The site on this target, the GntR-family transcriptional regulator YhcF from Sporosarcina, mixes oily side chains with charged and polar ones. Leucine and aromatic rings lie among glutamates, amides and backbone groups, so a binder has to cover the former while leaving the latter with water or a suitable partner.

Target sequence: MLEMDGEKPIYVQIAEWLEREIIDETLKTDAKVYSQYQLAELFNINPATAGKGLTILLDAELIYKKRGLGTFVSADARKKLLAKRKDRTLRRLVHELLDEAKLLGIEEEQLFQLIRAERKERL

Starting binder, a 66-residue minibinder: SPAERSDADRRFLAALRRNFRRLMARLKALYRAGDSPENKAEIRAILAHLHDIDRLRERYEARIRQ

Co-folded model of the target and the binder:
Amino acid sequence: MLEMDGEKPIYVQIAEWLEREIIDETLKTDAKVYSQYQLAELFNINPATAGKGLTILLDAELIYKKRGLGTFVSADARKKLLAKRKDRTLRRLVHELLDEAKLLGIEEEQLFQLIRAERKERL
Amino acid sequence: SPAERSDADRRFLAALRRNFRRLMARLKALYRAGDSPENKAEIRAILAHLHDIDRLRERYEARIRQ
């Protein structure tokens, strides 16, 4: 379940929660996605807010509508999400590494040598 | 189709159960954190939410048994 804190808009948190459901295969290709009303009940939020979360996934083509039947997971949704998550995770970790290296006065070449040494040990 | 609707009901029921467990864990953490007006307000909100989830859980369990 999402942590409804004040750092991100609730509808972004709903969208991210739905993305995790797709990534972990709780929601597989063509599975029916929760309605905005189900999400509203599940998280005790306004249905309009839940709807904004669904719209994020619709606009990204991670889910699709069948008229009168609801909303369903798109065929390539998990693949798209895994690719995006890999890029975002690596960027975040790299930024954290660079921030710490700057604080400690570690030069770029020293950092590259450390990465190479750590990779060698893991082989 | 009836099979698709049943699968959707089972998935939502599982989501209700997962969120119930998460809210219970948060409630326990709040009781341990001490007695503040903010904690008391959040505890009341969680208790109300748990009651709503429990009613939904019973409704979906009944739908699945039919």
């Amino acid at each position: 379940m999402l942590e409804m804190d004040g750092e991100k808009p609730i509808y972004v948190q709903i969208a991210e929660w739905l993305e995790r459901e797709i990534i972990d295969e709780t929601l597989k290709t063509d599975a029916k996605v929760y309605s905005q009303y189900q999400l509203a009940e599940l998280f005790n939020i306004n249905p309009a807010t839940a709807g904004k979360g669904l719209t994020i996934l619709l606009d990204a083509e991670l889910i699709y509508k069948k008229r009168g039947l609801g909303t369903f997971v798109s065929a390539d949704a998990r693949k798209k999400l895994l690719a995006k998550r890999k890029d975002r995770t690596l960027r975040r970790l790299v930024h954290e590494l660079l921030d710490e290296a700057k604080l400690l006065g570690i030069e770029e070449e020293q950092l590259f040598q450390l990465i190479r040494a750590e990779r060698k040990e893991r082989l | 189709s009836p099979a698709e609707r049943s699968d959707a009901d089972r998935r939502f029921l599982a989501a209700l159960r997962r969120n119930f467990r998460r809210l219970m864990a948060r409630l326990k953490a709040l009781y341990r954190a001490g007695d503040s007006p903010e904690n008391k307000a959040e505890i009341r909100a969680i208790l109300a939410h748990l009651h709503d989830i429990d009613r939904l859980r019973e409704r979906y369990e009944a739908r699945i048994r039919q």

The binder met the site with two helices. The first lay along the target's Lys32, Tyr34 and Leu42 and also reached Glu21 and Met1, while the second faced Gln38 and the stretch from Glu41 to Asn44. Every structure and binding effect described here was predicted by computation, not measured. Each design was made from, and compared with, the template, meaning the best binder up to that point.

## Design 1: positions 11 and 49

The binder was mutated from arginine 11 to aspartate and from histidine 49 to tyrosine. Arg11 had hydrogen-bonded to the backbone of the target's Lys32, and His49 to that of Leu42 while resting against Phe43 and Asn44. The design ranked far lower and was dropped. The model could not place it reliably, so its contacts were unknown and neither mutation could be singled out.

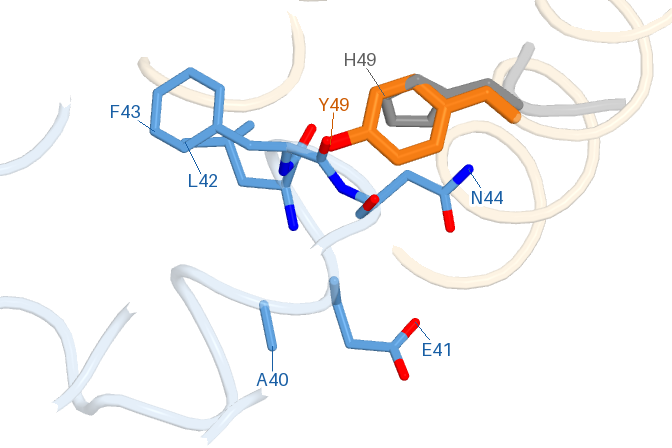
Histidine 49 to tyrosine, laid onto the earlier pose near target residues Ala40 to Asn44, with the old side chain gray, the new one orange and the target blue. Here and below, any dashes link polar atoms that lie close in one sampled model; the text counts only contacts that most of the models share.

## Design 2: positions 5 and 11

This design changed arginine 5 to glutamine and arginine 11 to valine. Arg5 had no lasting contact, while Arg11 made the bond to the target's Lys32 backbone. Computed binding went up, and this became the template. Gln5 only grazed Lys32, and Val11 packed against the target's Tyr34. A compact hydrocarbon may have suited that ring, or less positive charge near a lysine may have helped; the two mutations were not separated.

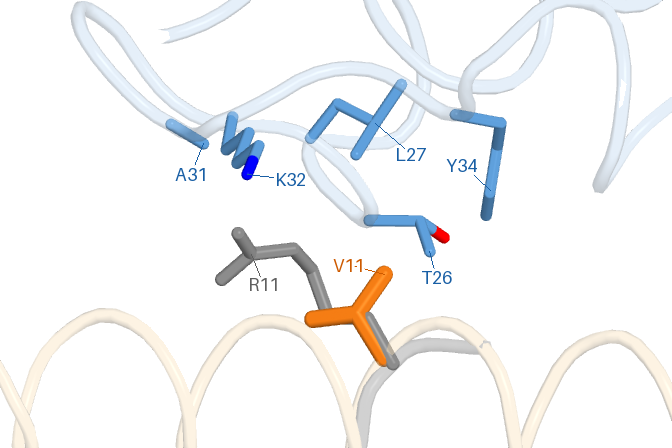
Arginine 11 to valine, with the target's Thr26, Leu27, Ala31, Lys32 and Tyr34.

## Design 3: position 2

Near the binder's N-terminus, a residue with no steady hold on the target was changed, proline 2 to alanine. The ranking was essentially unchanged, and the template stayed. Ala2 also remained clear of the target, and a new hydrogen bond from the binder's Gln5 to the target's Lys32 brought no evident benefit.

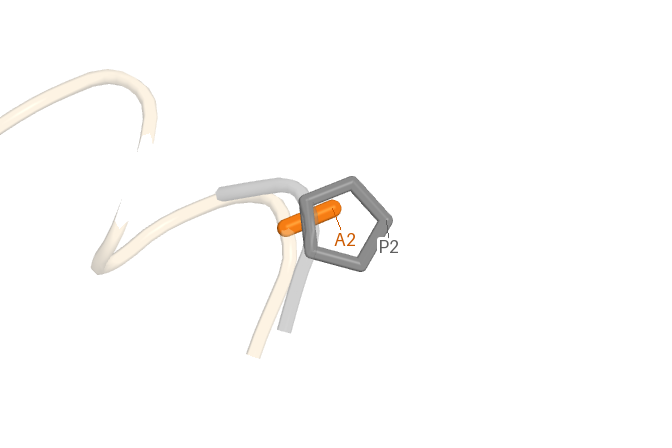
Proline 2 to alanine, with no target residue close enough to draw.

## Design 4: position 19

In the first helix, asparagine 19 to glutamine lengthened a side chain that bonded to the target's Leu42 backbone and packed on Leu42 and Phe43. By the model, the design was more likely to bind, and it was carried forward. Gln19 kept those contacts. The binder's Ile53 now met Leu42, and its Leu23 replaced Arg22 against the target's Met1. The extra methylene may have let the helices settle more comfortably while preserving the hydrogen bond.

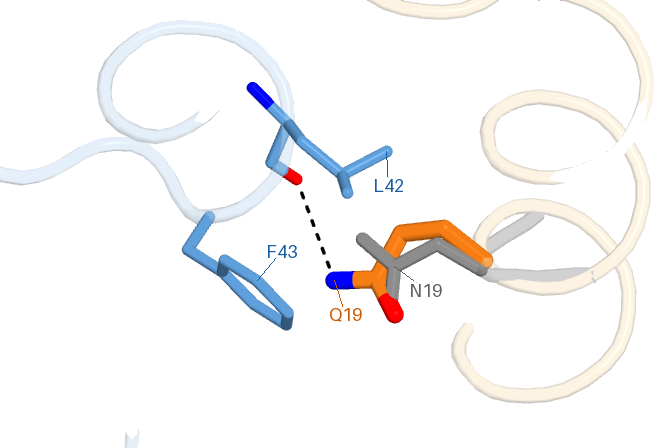
Asparagine 19 to glutamine beside the target's Leu42 and Phe43.

## Design 5: positions 15 and 49

Alanine 15 to phenylalanine was combined with histidine 49 to arginine. Ala15 had sat against the target's Tyr34 and Leu42, and His49 had held the Leu42 backbone, Phe43 and Asn44. Computed binding fell sharply, so the template was kept. The binder took a different pose, in which neither new residue had a steady contact. Either larger side chain might have been too much for the original arrangement.

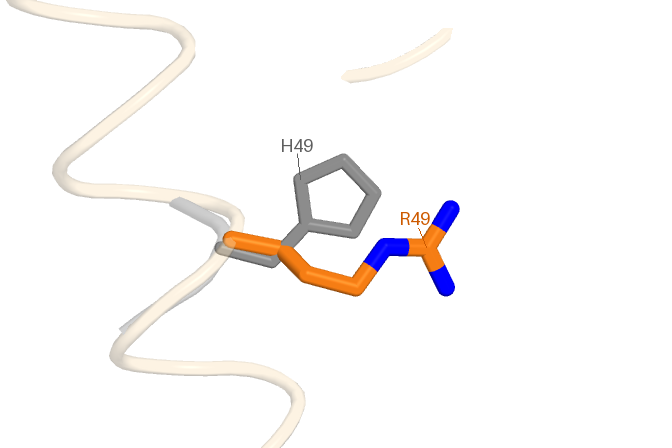
Histidine 49 to arginine, with the old binder laid onto the new pose and no target residue near enough to draw.

## Design 6: positions 23 and 56

The mutations were leucine 23 to methionine and leucine 56 to lysine, at residues touching the target's Met1 and Glu41, respectively. The pair ranked far below the template and was discarded. Both new side chains kept those partners, but the binder lost the hydrogen bonds from Gln19 to the target's Leu42 and from Tyr60 to its Gln38. Lysine formed no salt bridge with Glu41 despite the opposite charges, though the loss could not be assigned to either mutation alone.

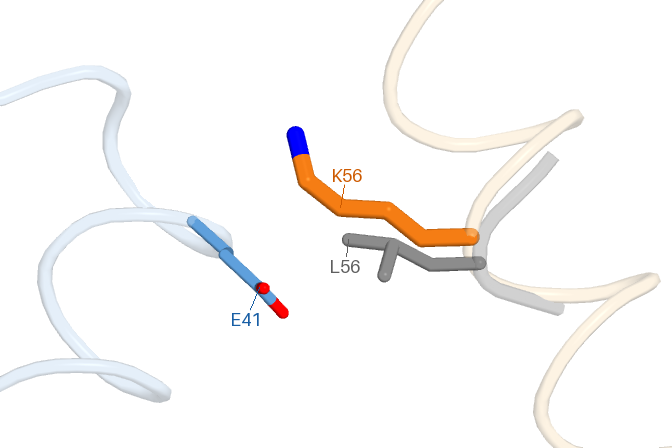
Leucine 56 to lysine next to the target's Glu41.

## Design 7: position 16

Leucine 16 to valine shortened a first-helix side chain that lay against the target's Leu42. This design ranked higher and became the template. Val16 still touched Leu42, although the binder's Ala15 no longer did, and its Arg59 gained a salt bridge with the target's Glu41. The smaller residue may have allowed a shift that brought the second helix into better register.

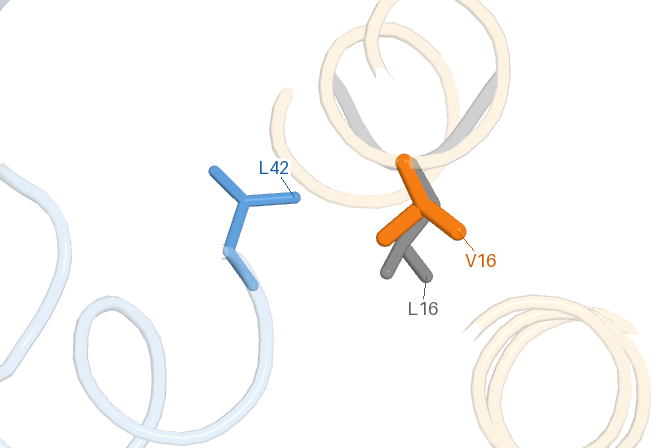
Leucine 16 to valine against the target's Leu42.

## Design 8: position 12

Phenylalanine 12 to threonine replaced a ring that spanned the target's Tyr34, Gln38 and Leu42. The model judged the design much less likely to bind, and it was set aside. No dependable pose emerged. A small polar residue probably could not cover the surface that the ring had buried.

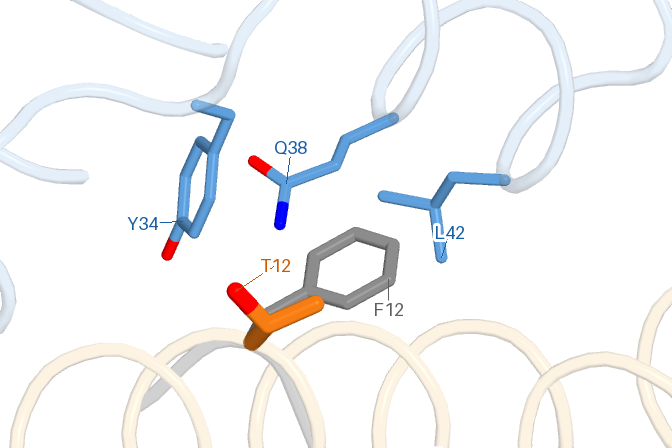
Phenylalanine 12 to threonine, laid onto the earlier pose with the target's Tyr34, Gln38 and Leu42.

## Design 9: position 18

Arginine 18 to tyrosine altered the binder's salt-bridge partner for the target's Glu21. Computed binding dropped steeply, and the template stood. Tyr18 merely brushed the target's Trp17. That slight aromatic contact was apparently a poor exchange for a charge pair.

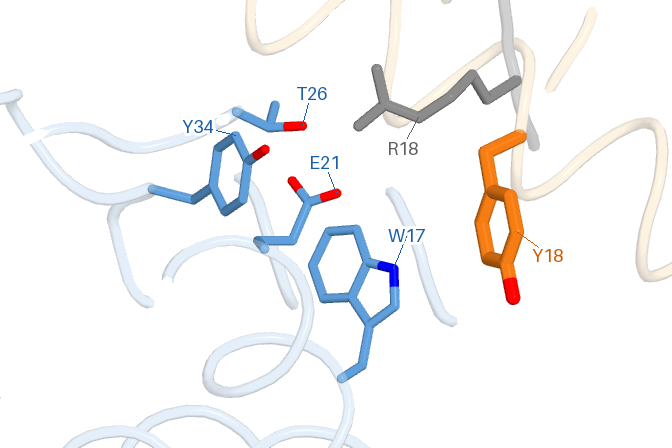
Arginine 18 to tyrosine among the target's Trp17, Glu21, Thr26 and Tyr34.

## Design 10: position 52

On the second helix, aspartate 52 to threonine changed a residue hydrogen-bonded to the target's Asn44. The design ranked level with the template and was not adopted. Thr52 had no persistent contact, which suggested that the bond had contributed little, perhaps because water could take its place.

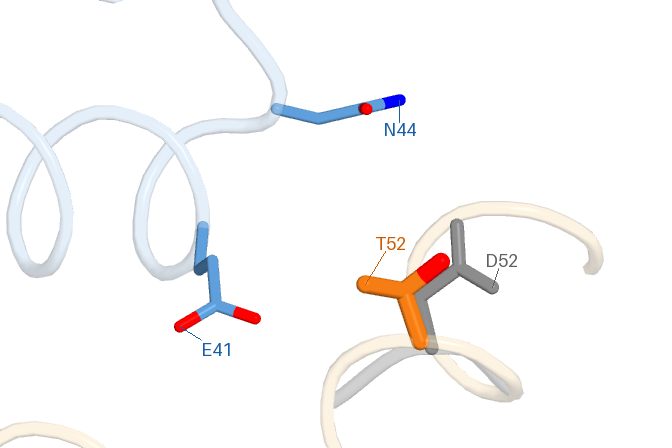
Aspartate 52 to threonine near the target's Glu41 and Asn44.

## Design 11: position 56

Leucine 56 to asparagine put an amide where a hydrocarbon had leaned on the target's Glu41. The result ranked much lower and was not kept. Asn56 still touched Glu41, but the binder's Phe12 lost its contact with the target's Leu42, and Gln19 lost its backbone bond there. Leucine may have helped set the position of both helices.

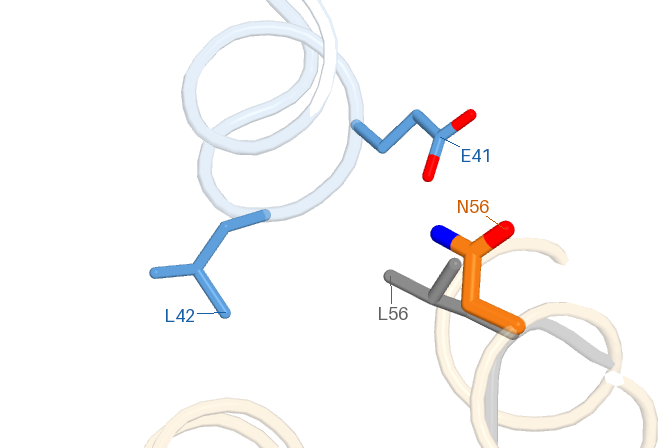
Leucine 56 to asparagine with the target's Glu41 and Leu42.

## Design 12: position 15

Alanine 15 to leucine enlarged a side chain resting on the target's Tyr34. By the model, binding became far less likely, so alanine stayed. Leu15 reached Trp17, Tyr34 and Leu42 on the target, and the binder's Arg22 regained Met1. However, Val11 came away from Tyr34, Val16 from Leu42 and Leu23 from Met1. The bulk seemed to act as a wedge, gaining contacts at its neighbors' expense.

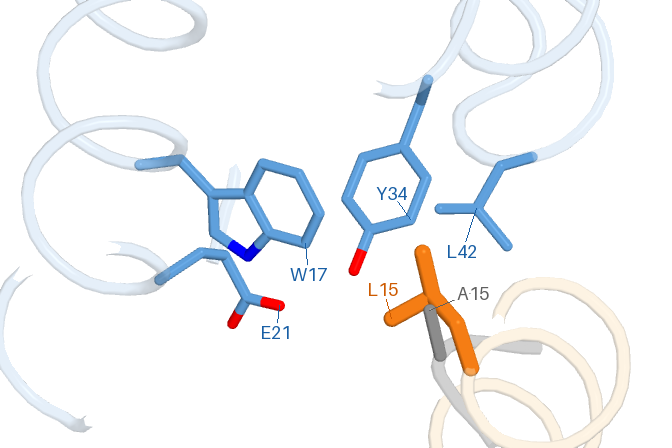
Alanine 15 to leucine among the target's Trp17, Glu21, Tyr34 and Leu42.

## Design 13: position 56

Leucine 56 to tyrosine placed a ring at the position facing the target's Glu41. Computed binding went down a long way, and the template was retained. Tyr56 packed on Glu41, but the Phe12 contact and Gln19 bond to the target's Leu42 disappeared, just as with asparagine. A similar result from such different side chains suggested that leucine's particular shape mattered.

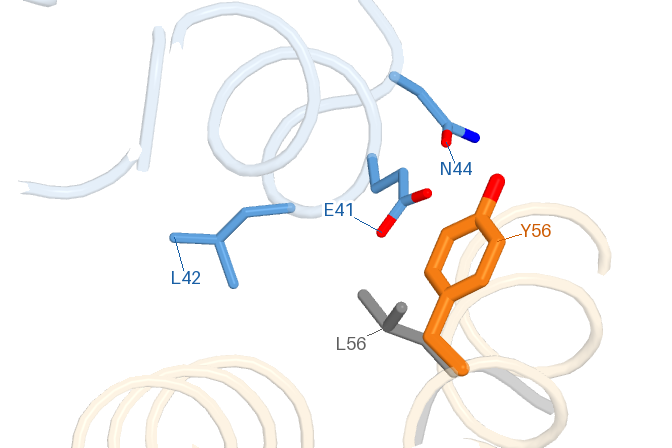
Leucine 56 to tyrosine with the target's Glu41, Leu42 and Asn44.

## Design 14: positions 18 and 56

Arginine 18 to leucine was paired with leucine 56 to isoleucine, changing the binder's partners for the target's Glu21 and Glu41. This design ranked far lower and was abandoned. Leu18 found no stable contact, Ile56 stayed on Glu41, and Gln5 gained a hydrogen bond to the target's Lys32. The missing salt bridge could have accounted for the drop, as in design 9, so the effect of isoleucine remained unknown.

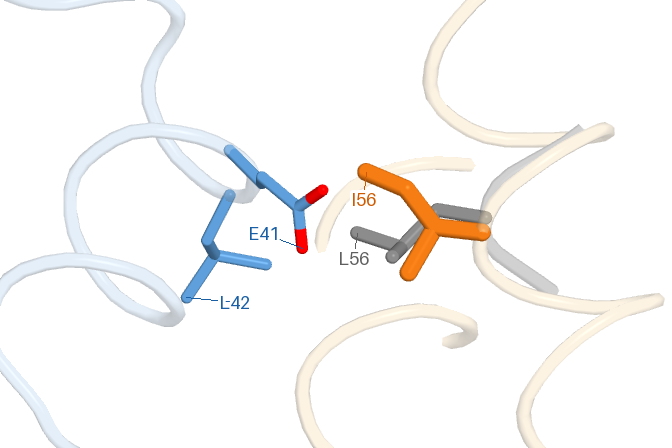
Leucine 56 to isoleucine beside the target's Glu41 and Leu42.

## Design 15: position 19

Glutamine 19 to histidine revisited the residue that bonded to the target's Leu42 backbone and packed on Leu42 and Phe43. Computed binding held steady, and glutamine was kept. His19 reproduced these contacts, its ring apparently standing in for the amide.

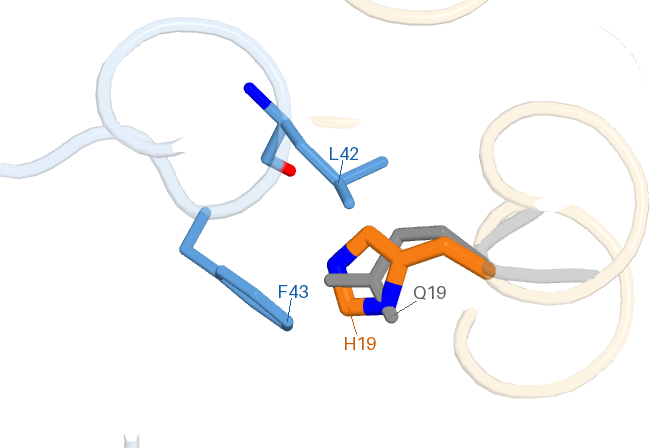
Glutamine 19 to histidine at the target's Leu42 and Phe43.

## Design 16: positions 8 and 56

Alanine 8 to aspartate accompanied leucine 56 to methionine. The old residues had touched the target's Lys32 and Glu41, respectively. The model made this design much less likely to bind, leaving the template in place. Both new residues kept the same partners, and Asp8 formed no salt bridge with Lys32. The contacts did not explain the loss or show which mutation caused it.

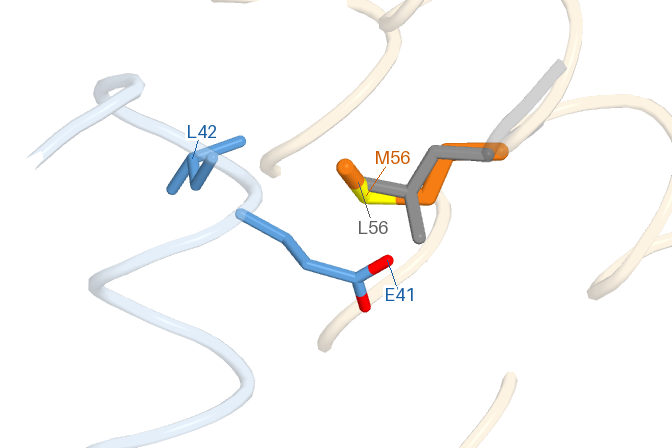
Leucine 56 to methionine near the target's Glu41 and Leu42.

## Design 17: position 59

Arginine 59 to tyrosine changed the second-helix residue that formed a salt bridge with the target's Glu41. The design ranked lower and was not carried forward. Tyr59 had no sustained contact. The lost charge pair was the likely cause, though the penalty was smaller than for the same substitution at position 18.

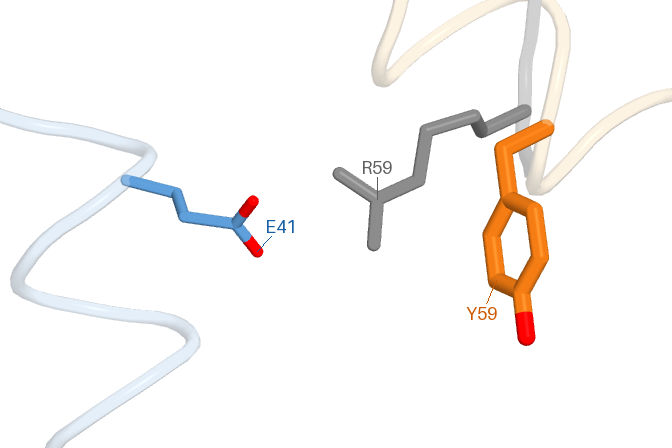
Arginine 59 to tyrosine with the target's Glu41.

## Design 18: position 19

Glutamine 19 to glutamate put a negative charge at the position that bonded to the target's Leu42 backbone and lay on Leu42 and Phe43. The ranking barely moved, and the template stayed. Glu19 kept the packing without the hydrogen bond, while the binder's Arg22 replaced Leu23 on the target's Met1. Since glutamine, histidine and glutamate ranked alike and all reach farther than asparagine, length and packing probably mattered more than the bond.

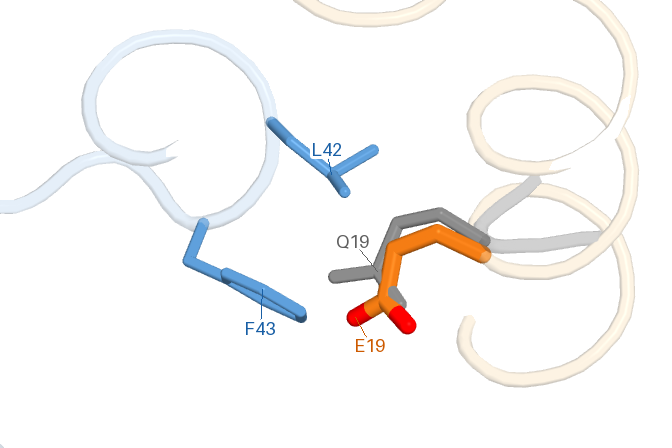
Glutamine 19 to glutamate against the target's Leu42 and Phe43.

## Design 19: position 22

Arginine 22 to leucine changed a residue that only skimmed the target's Met1. By the model, this design was about as likely to bind as the template, which was retained. Leu22 touched Met1 just as lightly. The binder's Gln5 gained a bond to the target's Lys32 and Gln19 lost its bond to Leu42, again suggesting that neither was decisive.

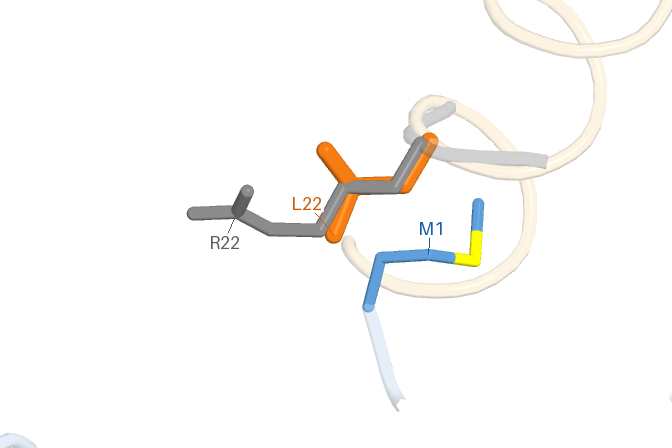
Arginine 22 to leucine near the target's Met1.

## The final binder

The best binder was design 7, which ranked far above the start and had a confidently predicted interface. It carried arginine 5 to glutamine, arginine 11 to valine, leucine 16 to valine and asparagine 19 to glutamine.

Final sequence: SPAEQSDADRVFLAAVRRQFRRLMARLKALYRAGDSPENKAEIRAILAHLHDIDRLRERYEARIRQ

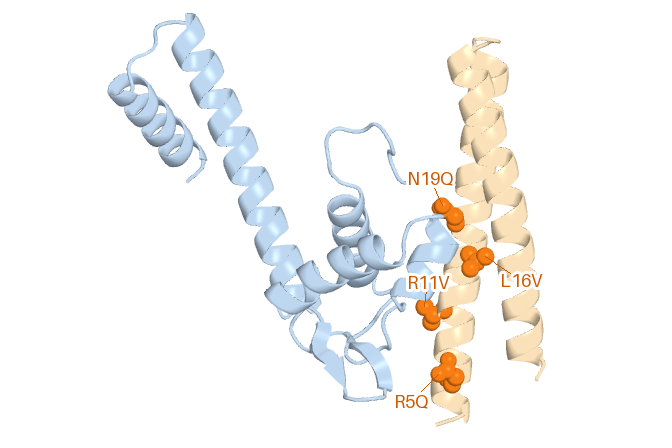
The whole final complex, with the target pale blue, the binder pale orange and the side chains that differ from the start as orange spheres.

## What this target wants

The predictions favored close-fitting coverage of the target's Tyr34 and Leu42. On the binder, that meant an aromatic Phe12, a small Ala15 and a compact Val16, supported by Val11 and Ile53. Position 19 accepted glutamine, histidine or glutamate against the target's Leu42 and Phe43.

They also favored arginines opposite the target's glutamates, above all Arg18 for Glu21 and then Arg59 for Glu41. Leucine was preferred at binder position 56, where every replacement ranked far lower, although only asparagine and tyrosine were tested alone. His49 appeared worth keeping for the target's Leu42 to Asn44 stretch, but it was only ever changed alongside another residue.

Binder positions 2, 22 and 52 tolerated the substitutions tried. The changes to avoid, by these predictions, were adding bulk at 15, shrinking the ring at 12, removing either salt-bridging arginine and reshaping position 56, even when the new side chain still touched the target.